# A nanobody against a bacterial DUF3883 domain-containing protein

Target: MGELGEELVLNYEKWRLDQAGKSSLAERVEWISKVQGDGAGFDILSRNANGTDRYIEVKTTKLGELTPIYITRNELSFSQAKAEQYHVYRVFQFATKPKLFTKCGSLDRIGRLEAVEWVGRW

Starting nanobody (numbered sequentially along the chain): EVQLVESGGGLVQPGGSLRLSCAASDYTIIGYPVGWYRQAPGKGREFVAAISQFEVTNYADSVKGRFTISRDNSKNTVYLQMNSLRAEDTAVYYCAAIYYSRGREVYWGQGTQVTVSS

Predicted structure:
């Protein structure tokens, strides 16, 4: 489901840039999580219309708009480092009528975080 | 390969309305942007309206406020509601689906004639 949501967003970003008359930017959109794996801290490298980088994290659910997302430390850290260019794309109702909202900013600023998992070490 | 079929064209008086449909018979269009284009005799094909898989829309200036694009994913169909029709809207109307999986690919329907005359 996550990979299918990422593909949907990849196609949407290319379309968005094409519709804005930015076909060359649309060609540069990359599916980072598929090509490089999850270590980068985001899923899709897109562009703003002015040509600057847009870092997109895709969070997909079959459920409604208010369904929580789960984030990793790597995603949080990257979002803080690139807060002005980091976007969460929330895809919801995925299986029936996919809908999207987006938020720009670091994960701790655009939402309310609660710790749910700990790593214990000796 | 995507197969698109337009319907709903016809003859209508100025000020009238038509609703065009674009259905995919062998493929789902849920994951793809769909656009409507038109071609008047002796002219090139021009953009009319588009809708993304997330229902984000875009319209040519000449049709804003008169035409509405929508989609019904349960019926695998995209619609173009055309109100306040004018003689200059006379054209063959085509729907198109755009795929980005192997570069940019556009798949066209066969077209449906819309004629606006007194």
């Amino acid at each position: 489901m996550g990979e299918l949501g990422e593909e949907l967003v990849l196609n949407y970003e290319k379309w968005r840039l094409d519709q804005a008359g930015k076909s060359s930017l649309a060609e540069r959109v990359e599916w980072i999580s598929k090509v490089q794996g999850d270590g980068a801290g985001f899923d899709i490298l897109s562009r703003n219309a002015n040509g600057t980088d847009r870092y997109i994290e895709v969070k997909t659910t079959k459920l409604g708009e208010l369904t929580p997302i789960y984030i990793t430390r790597n995603e949080l850290s990257f979002s803080q480092a690139k807060a002005e260019q980091y976007h969460v794309y929330r895809v919801f109702q995925f299986a029936t009528k996919p809908k999207l909202f987006t938020k720009c900013g670091s994960l701790d600023r655009i939402g309310r975080l609660e710790a749910v998992e700990w790593v214990g070490r000796w | 390969e995507v197969q698109l079929v337009e319907s709903g064209g016809g003859l209508v008086q100025p000020g009238g309305s038509l609703r065009l449909s674009c259905a995919a018979s062998d493929y789902t269009i849920i994951g793809y942007p769909v656009g409507w284009y038109r071609q008047a005799p002796g002219k090139g094909r021009e953009f009319v309206a588009a809708i993304s898989q997330f229902e984000v829309t875009n319209y040519a200036d000449s049709v804003k406020g008169r035409f509405t694009i929508s989609r019904d994913n349960s019926k695998n169909t995209v619609y173009l509601q055309m109100n306040s029709l004018r003689a200059e809207d006379t054209a063959v109307y085509y729907c198109a689906a755009i795929y980005y999986s192997r570069g940019r690919e556009v798949y066209w329907g066969q077209g449906t004639q819309v004629t606006v005359s007194s």

All structures and outcomes here are computed predictions, untested by experiment.

## Trial 1: S101→V

Modelling suggests that S101→V in the binder's CDR3 enhances recognition of the target. Serine only grazes target N11, whereas valine rests against E7 and L10 on the same helix, probably supplying nonpolar surface that serine lacks. Binder G31 and Y99 gain hydrogen bonds to target N11 and E7, and binder I30 meets target T96. This becomes the best design so far.

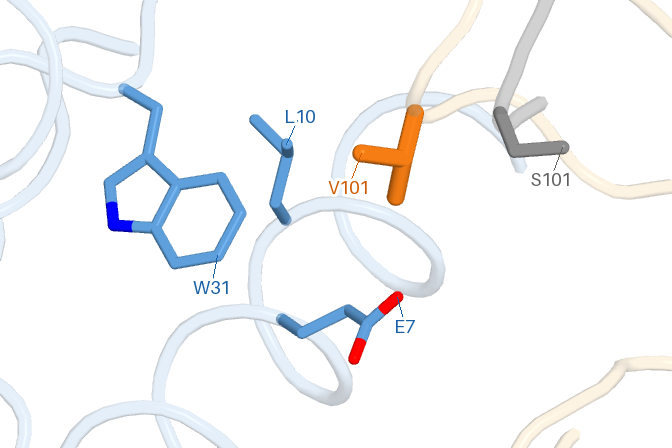
S101→V, with the old side chain gray, the new one orange, and target E7, L10 and W31 blue. Only one of the repeated predictions is pictured each time, with dashes for its possible hydrogen bonds; only those that persist from model to model count as bonds in the text.

## Trial 2: Q53→P, V56→I, I98→L, Y100→I

Carrying Q53→P, V56→I, I98→L and Y100→I, the binder is predicted to hold the target far more weakly than the best design so far. I100 loses tyrosine's contact with target W15 and its hydrogen bonds to N11 and D18. Binder positions 53 and 98 also lose hydrogen bonds, while I56 preserves valine's contacts. These losses plausibly add up, and the set is dropped.

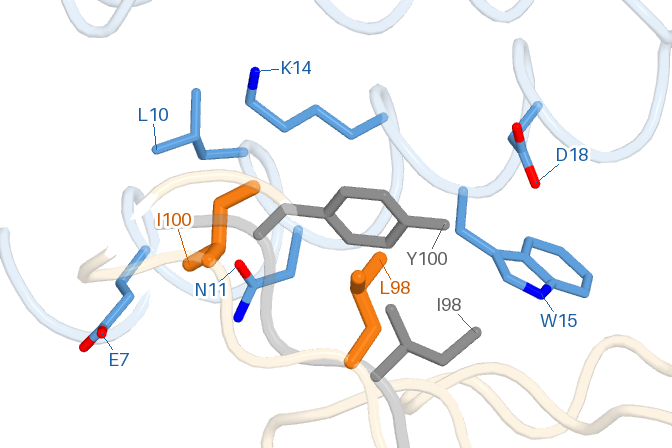
Y100→I and I98→L near target N11, K14, W15 and D18.

## Trial 3: P33→A, F54→L

The variant with P33→A and F54→L is predicted to be roughly affinity-preserving. In CDR1, alanine touches target W15 as proline does. In CDR2, leucine loses target K99 but retains the hydrophobic pocket of L8, Y12, V91, P98 and L100, suggesting that an aromatic ring is dispensable there. Neither replacement is kept.

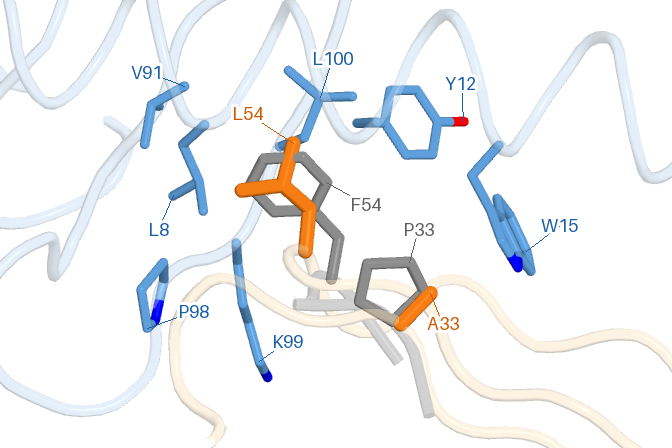
F54→L and P33→A with target L8, Y12, W15 and P98.

## Trial 4: P33→T, F54→W

The computed outcome of P33→T and F54→W is a large loss of binding. No reliable arrangement of the complex emerges, so contacts cannot explain it. A branched threonine beside target W15 or a bulkier ring in the pocket might fit poorly. Both are discarded.

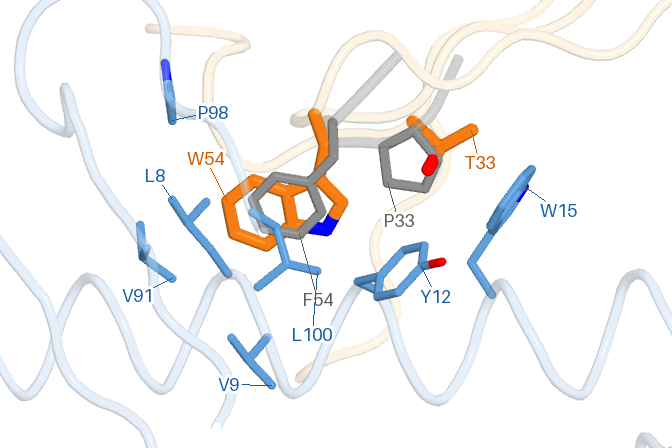
F54→W and P33→T with target L8, Y12, W15 and V91.

## Trial 5: G31→R, Y100→K

On this prediction, G31→R and Y100→K would make binding much weaker. Binder R31 and K100 form salt bridges with target E7 and D18 respectively, but lysine abandons tyrosine's contacts with target N11 and W15. Exposed charge pairs, which compete with water, may be poor compensation for a well-seated ring. The pair is rejected.

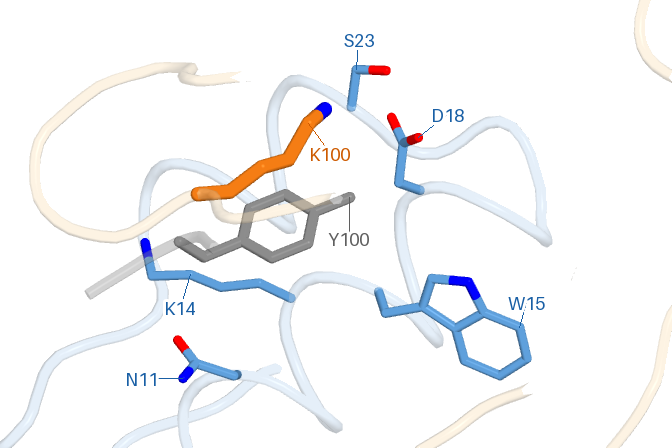
Y100→K beside target N11, K14, W15 and D18.

## Trial 6: F54→Q, E55→M, I98→S, Y99→H

Introducing F54→Q, E55→M, I98→S and Y99→H is expected to lower binding sharply. The binder's placement becomes too uncertain to read contacts. The set puts a polar amide at the pocket position and removes both the acid paired with target K97 and the tyrosine bonded to target E7. Any could matter, and none is retained.

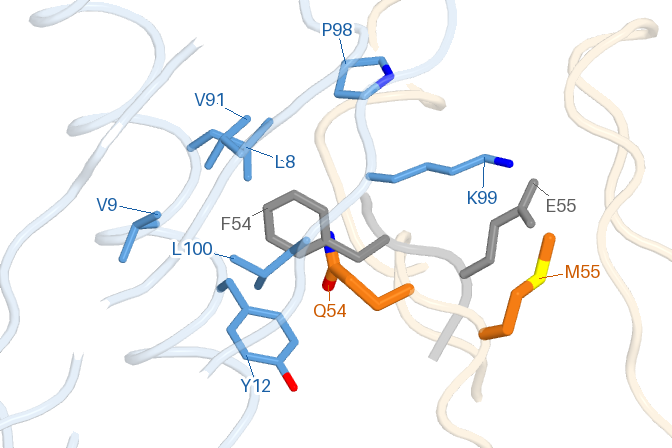
F54→Q and E55→M with target L8, Y12, P98 and K99.

## Trial 7: S52→N, F54→L, V56→R, Y100→F

Modelling suggests that S52→N, F54→L, V56→R and Y100→F severely hinder recognition. No dependable complex results. Since L54 is tolerated in trial 3, suspicion falls on the others: larger polar residues replace binder S52 and V56 against target Y12 and W15, and phenylalanine lacks the hydroxyl suited to target D18. The set is dropped.

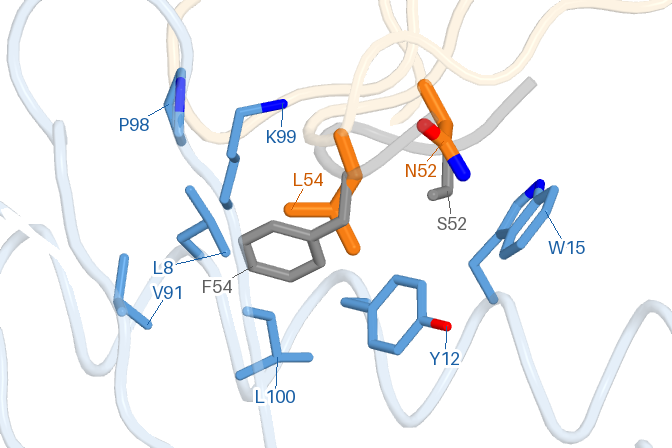
F54→L and S52→N with target L8, Y12 and W15.

## Trial 8: Y32→F, I51→F, F54→L, Y100→V

With Y32→F, I51→F, F54→L and Y100→V, the modelled interaction is far weaker than that of the best design so far. Binder positions 32 and 51 have little target contact before or after, and L54 loses target V91 and K99. V100 touches target K14 and W15 but no longer bonds to N11 or D18, a plausible contributor. The variant is discarded.

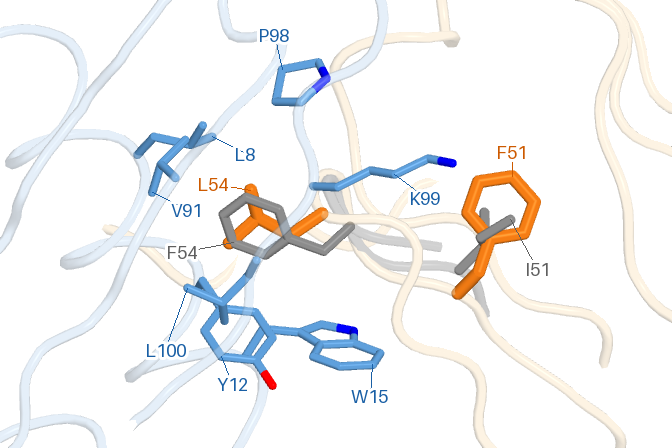
F54→L and I51→F with target L8, Y12, W15 and L100.

## Trial 9: I51→L, V101→I

The variant with I51→L and V101→I is predicted to be affinity-lowering. Binder residue 51 still only brushes target W15, and isoleucine meets target E7 and L10 just as valine does. These similar contacts do not explain the decline. Neither replacement is kept.

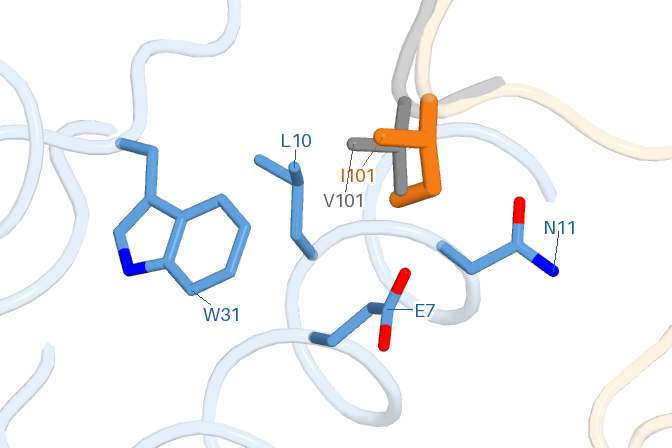
V101→I beside target E7, L10, N11 and W31.

## Trial 10: Y32→M, Y99→V

The computed outcome of Y32→M and Y99→V is a loss of binding. Valine cannot reproduce the hydrogen bond from binder Y99 to target E7. Methionine gives up a marginal contact with target N11, and neighbouring binder G31 loses its bond to that residue. The tyrosines may help seat their loops, and both stay.

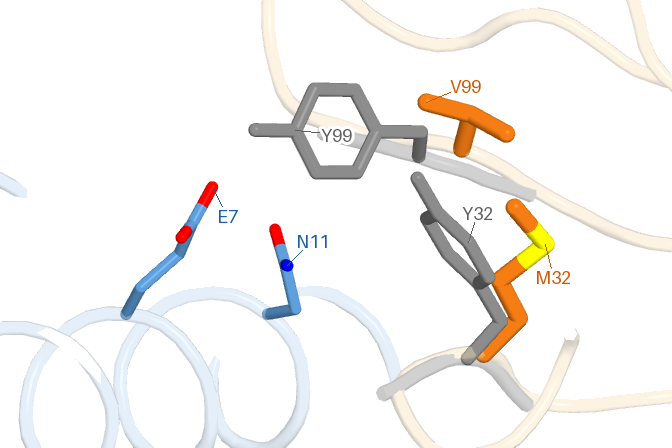
Y99→V and Y32→M near target E7 and N11.

## Trial 11: F54→W

On this prediction, F54→W alone would make binding weaker. Tryptophan keeps phenylalanine's pocket contacts and adds target V9, but binder V56 parts from target W15 and binder I30 from target T96. The larger ring may fit only by displacing its surroundings, so it is rejected. The milder decline than in trial 4 suggests that P33→T contributes there.

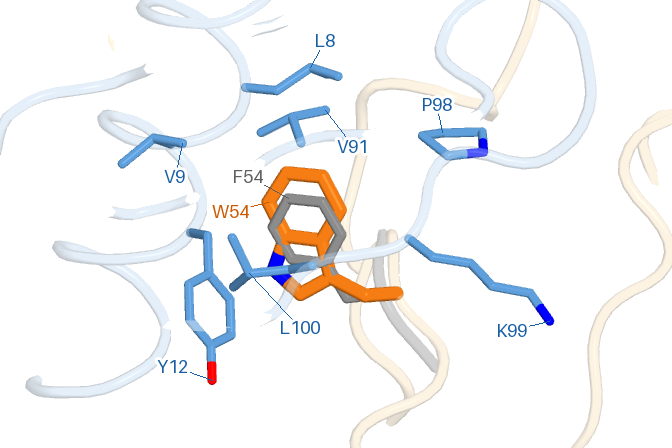
F54→W among target L8, V9, Y12, V91 and P98.

## Trial 12: P33→F, F54→M

Introducing P33→F and F54→M is expected to lower binding greatly. The prediction settles on no trustworthy complex. Phenylalanine might crowd target W15, where compact proline and alanine fit, and flexible methionine might fill the pocket less well. The two effects cannot be separated, and the pair is dropped.

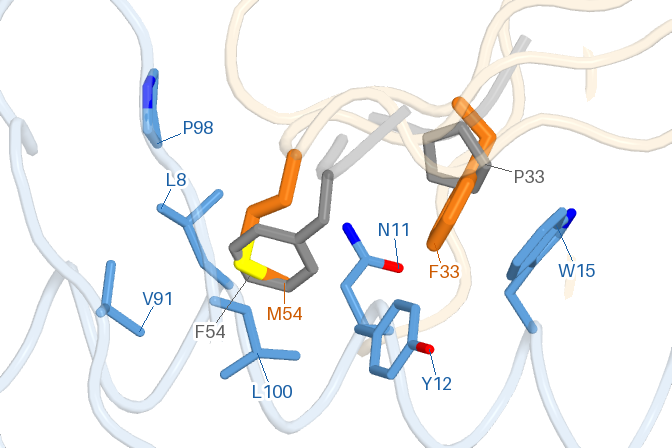
F54→M and P33→F with target L8, Y12 and W15.

## Trial 13: P33→A, E55→D

Modelling suggests that P33→A and E55→D enhance recognition. Alanine maintains contact with target W15, and the shorter acid preserves the salt bridge to target K97. Binder F54 now reaches target V9, and binder Q53 and Y99 meet target N11, although binder G31 and Q53 lose hydrogen bonds. Smaller side chains may let the loops settle differently, but neither replacement can be credited alone. Both enter the best design so far.

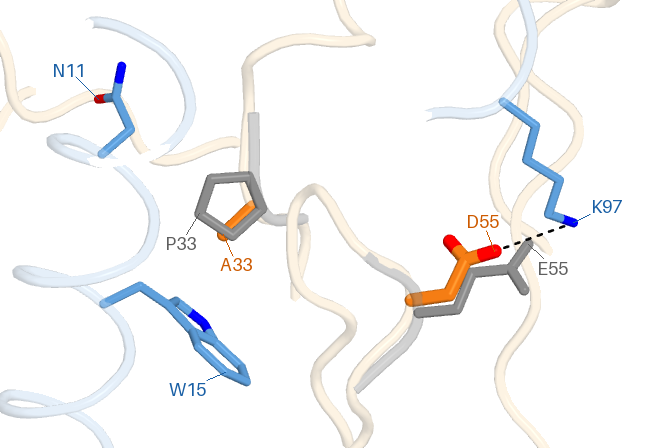
P33→A and E55→D with target N11, W15 and K97.

## Trial 14: Q53→N

Carrying Q53→N, the binder forms a predicted interaction that about matches that of the best design so far. The shorter amide trades contact with target L8, N11 and Y12 for a hydrogen bond to the L8 backbone, and binder G31 regains its bond to target N11. The exchange appears even, and glutamine stays.

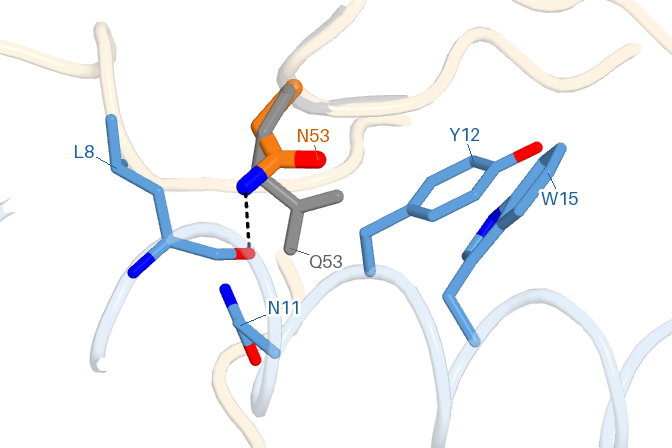
Q53→N beside target L8, N11, Y12 and W15.

## Trial 15: Q53→N, F54→L, R102→P, E105→R

The variant with Q53→N, F54→L, R102→P and E105→R is predicted to be affinity-enhancing. N53 bonds to the backbone of target L8, and L54 occupies the pocket without reaching target V91 or K99. Binder framework residue N73 gains a bond to the backbone of target T96, while binder V101 shifts from target E7 to K14.

Positions 102 and 105 in CDR3 make no lasting target contact before or after, so any effect is probably indirect, perhaps through proline stiffening the loop. Credit belongs to the set, which becomes the best design so far.

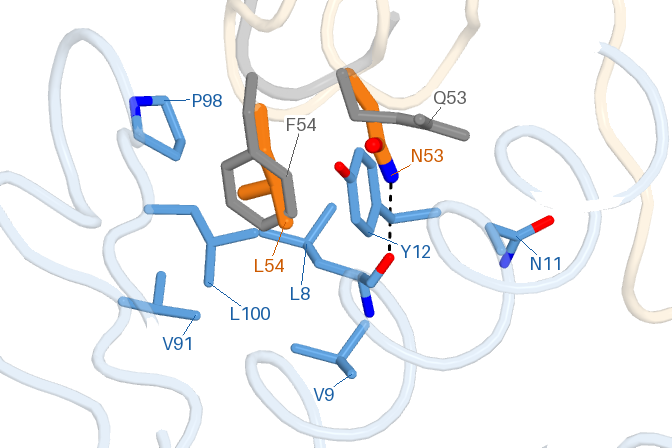
F54→L and Q53→N with target L8, V9, Y12 and P98.

## Trial 16: L54→D, D55→Q, I98→T, P102→L

The computed outcome of L54→D, D55→Q, I98→T and P102→L is a large loss of binding. Without a credible complex, the cause is conjectural. Burying aspartate in the hydrophobic pocket should be costly, and neutral glutamine cannot form the salt bridge to target K97. The set is rejected.

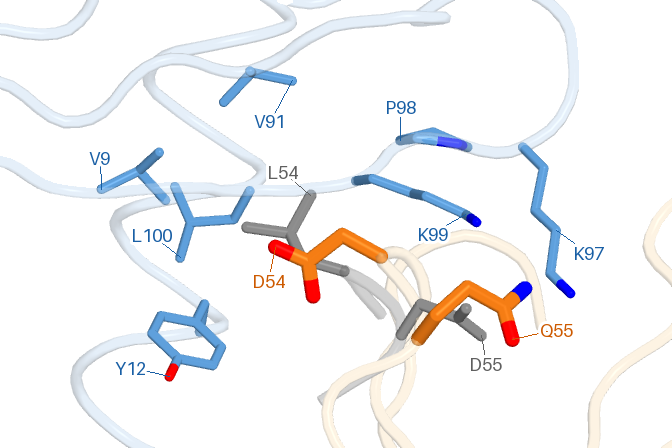
L54→D and D55→Q laid onto the earlier design's pose, with target Y12, V91 and K97.

## Trial 17: G31→L, N53→R, L54→V, R104→Y

On this prediction, G31→L, N53→R, L54→V and R104→Y would make binding weaker. R53 touches target L8 without asparagine's hydrogen bond, and the shorter V54 loses target V9 while gaining K99. Binder L31 and Y104 make no persistent contact. A poorer CDR2 fit is a possible cause, and none is kept.

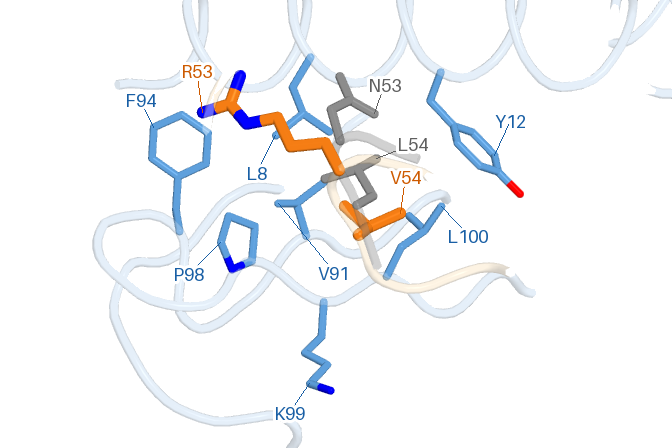
L54→V and N53→R with target L8, Y12, P98 and L100.

## Trial 18: I51→L, N53→I, L54→I, P102→Y

Introducing I51→L, N53→I, L54→I and P102→Y is expected to lower binding substantially. I53 forfeits the bond to target L8, and I54 loses target V9 and P98, perhaps because it branches closer to the backbone. Binder framework residues R71 and N73 release target K97 and T96. A new hydrogen bond from binder Y102 to target K34 apparently cannot compensate, and the set is discarded.

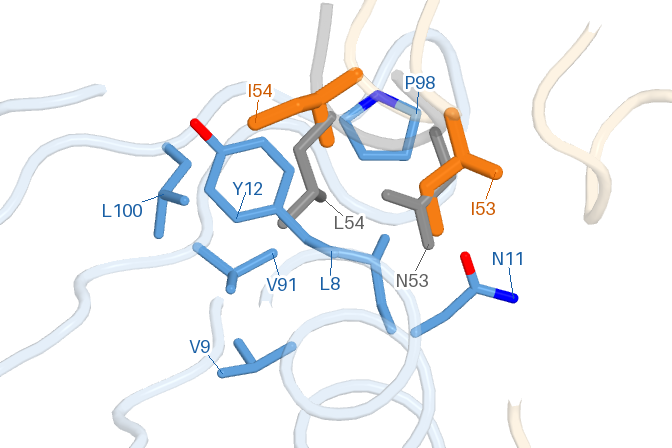
L54→I and N53→I with target L8, V9, N11 and P98.

## Trial 19: S52→E, L54→H, Y100→D, V101→D

Modelling suggests that S52→E, L54→H, Y100→D and V101→D severely hinder recognition. The binder has no well-defined placement. Charged or polar groups replace side chains that lie against the target's helix and pocket, and binder D100 could repel target D18. These are only possible causes, and the set is dropped.

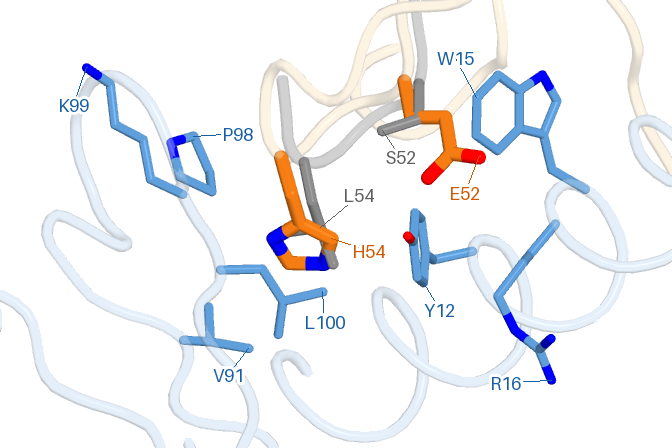
L54→H and S52→E laid onto the earlier design's pose, with target Y12, W15 and V91.

## What the predictions favor

The overall best design, from trial 15, carries P33→A, Q53→N, F54→L, E55→D, S101→V, R102→P and E105→R. It has a confidently modelled interface and is predicted to bind far better than the starting nanobody.

Final sequence: EVQLVESGGGLVQPGGSLRLSCAASDYTIIGYAVGWYRQAPGKGREFVAAISNLDVTNYADSVKGRFTISRDNSKNTVYLQMNSLRAEDTAVYYCAAIYYVPGRRVYWGQGTQVTVSS

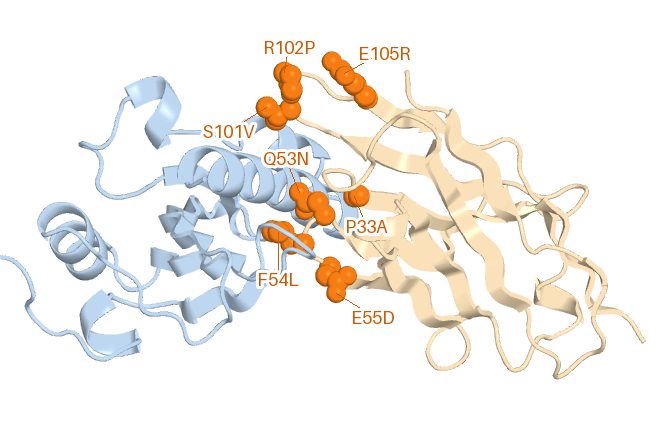
The final complex, with the target pale blue, the binder pale orange, and side chains that differ from the start as orange spheres.

Along the target's helix, the predictions favor tyrosine at binder position 100, covering K14 and W15 and bonding to D18, with valine at 101 against L10. Compact binder residues A33, S52 and V56 suit target W15, and binder Y99 and N58 engage target N11 and Q19.

At the pocket around target L8, Y12, P98 and L100, they favor leucine or phenylalanine at binder position 54. This is flanked by an amide at 53 and an acid at 55 for target K97, with the binder's framework bonding to the same target loop.

They disfavor tryptophan at 54 and, less certainly because these replacements come only in combinations, polar residues at 54, bulk at 33 or 52, and any loss of binder Y100. New salt bridges or hydrogen bonds do not appear to repay the loss of these core contacts.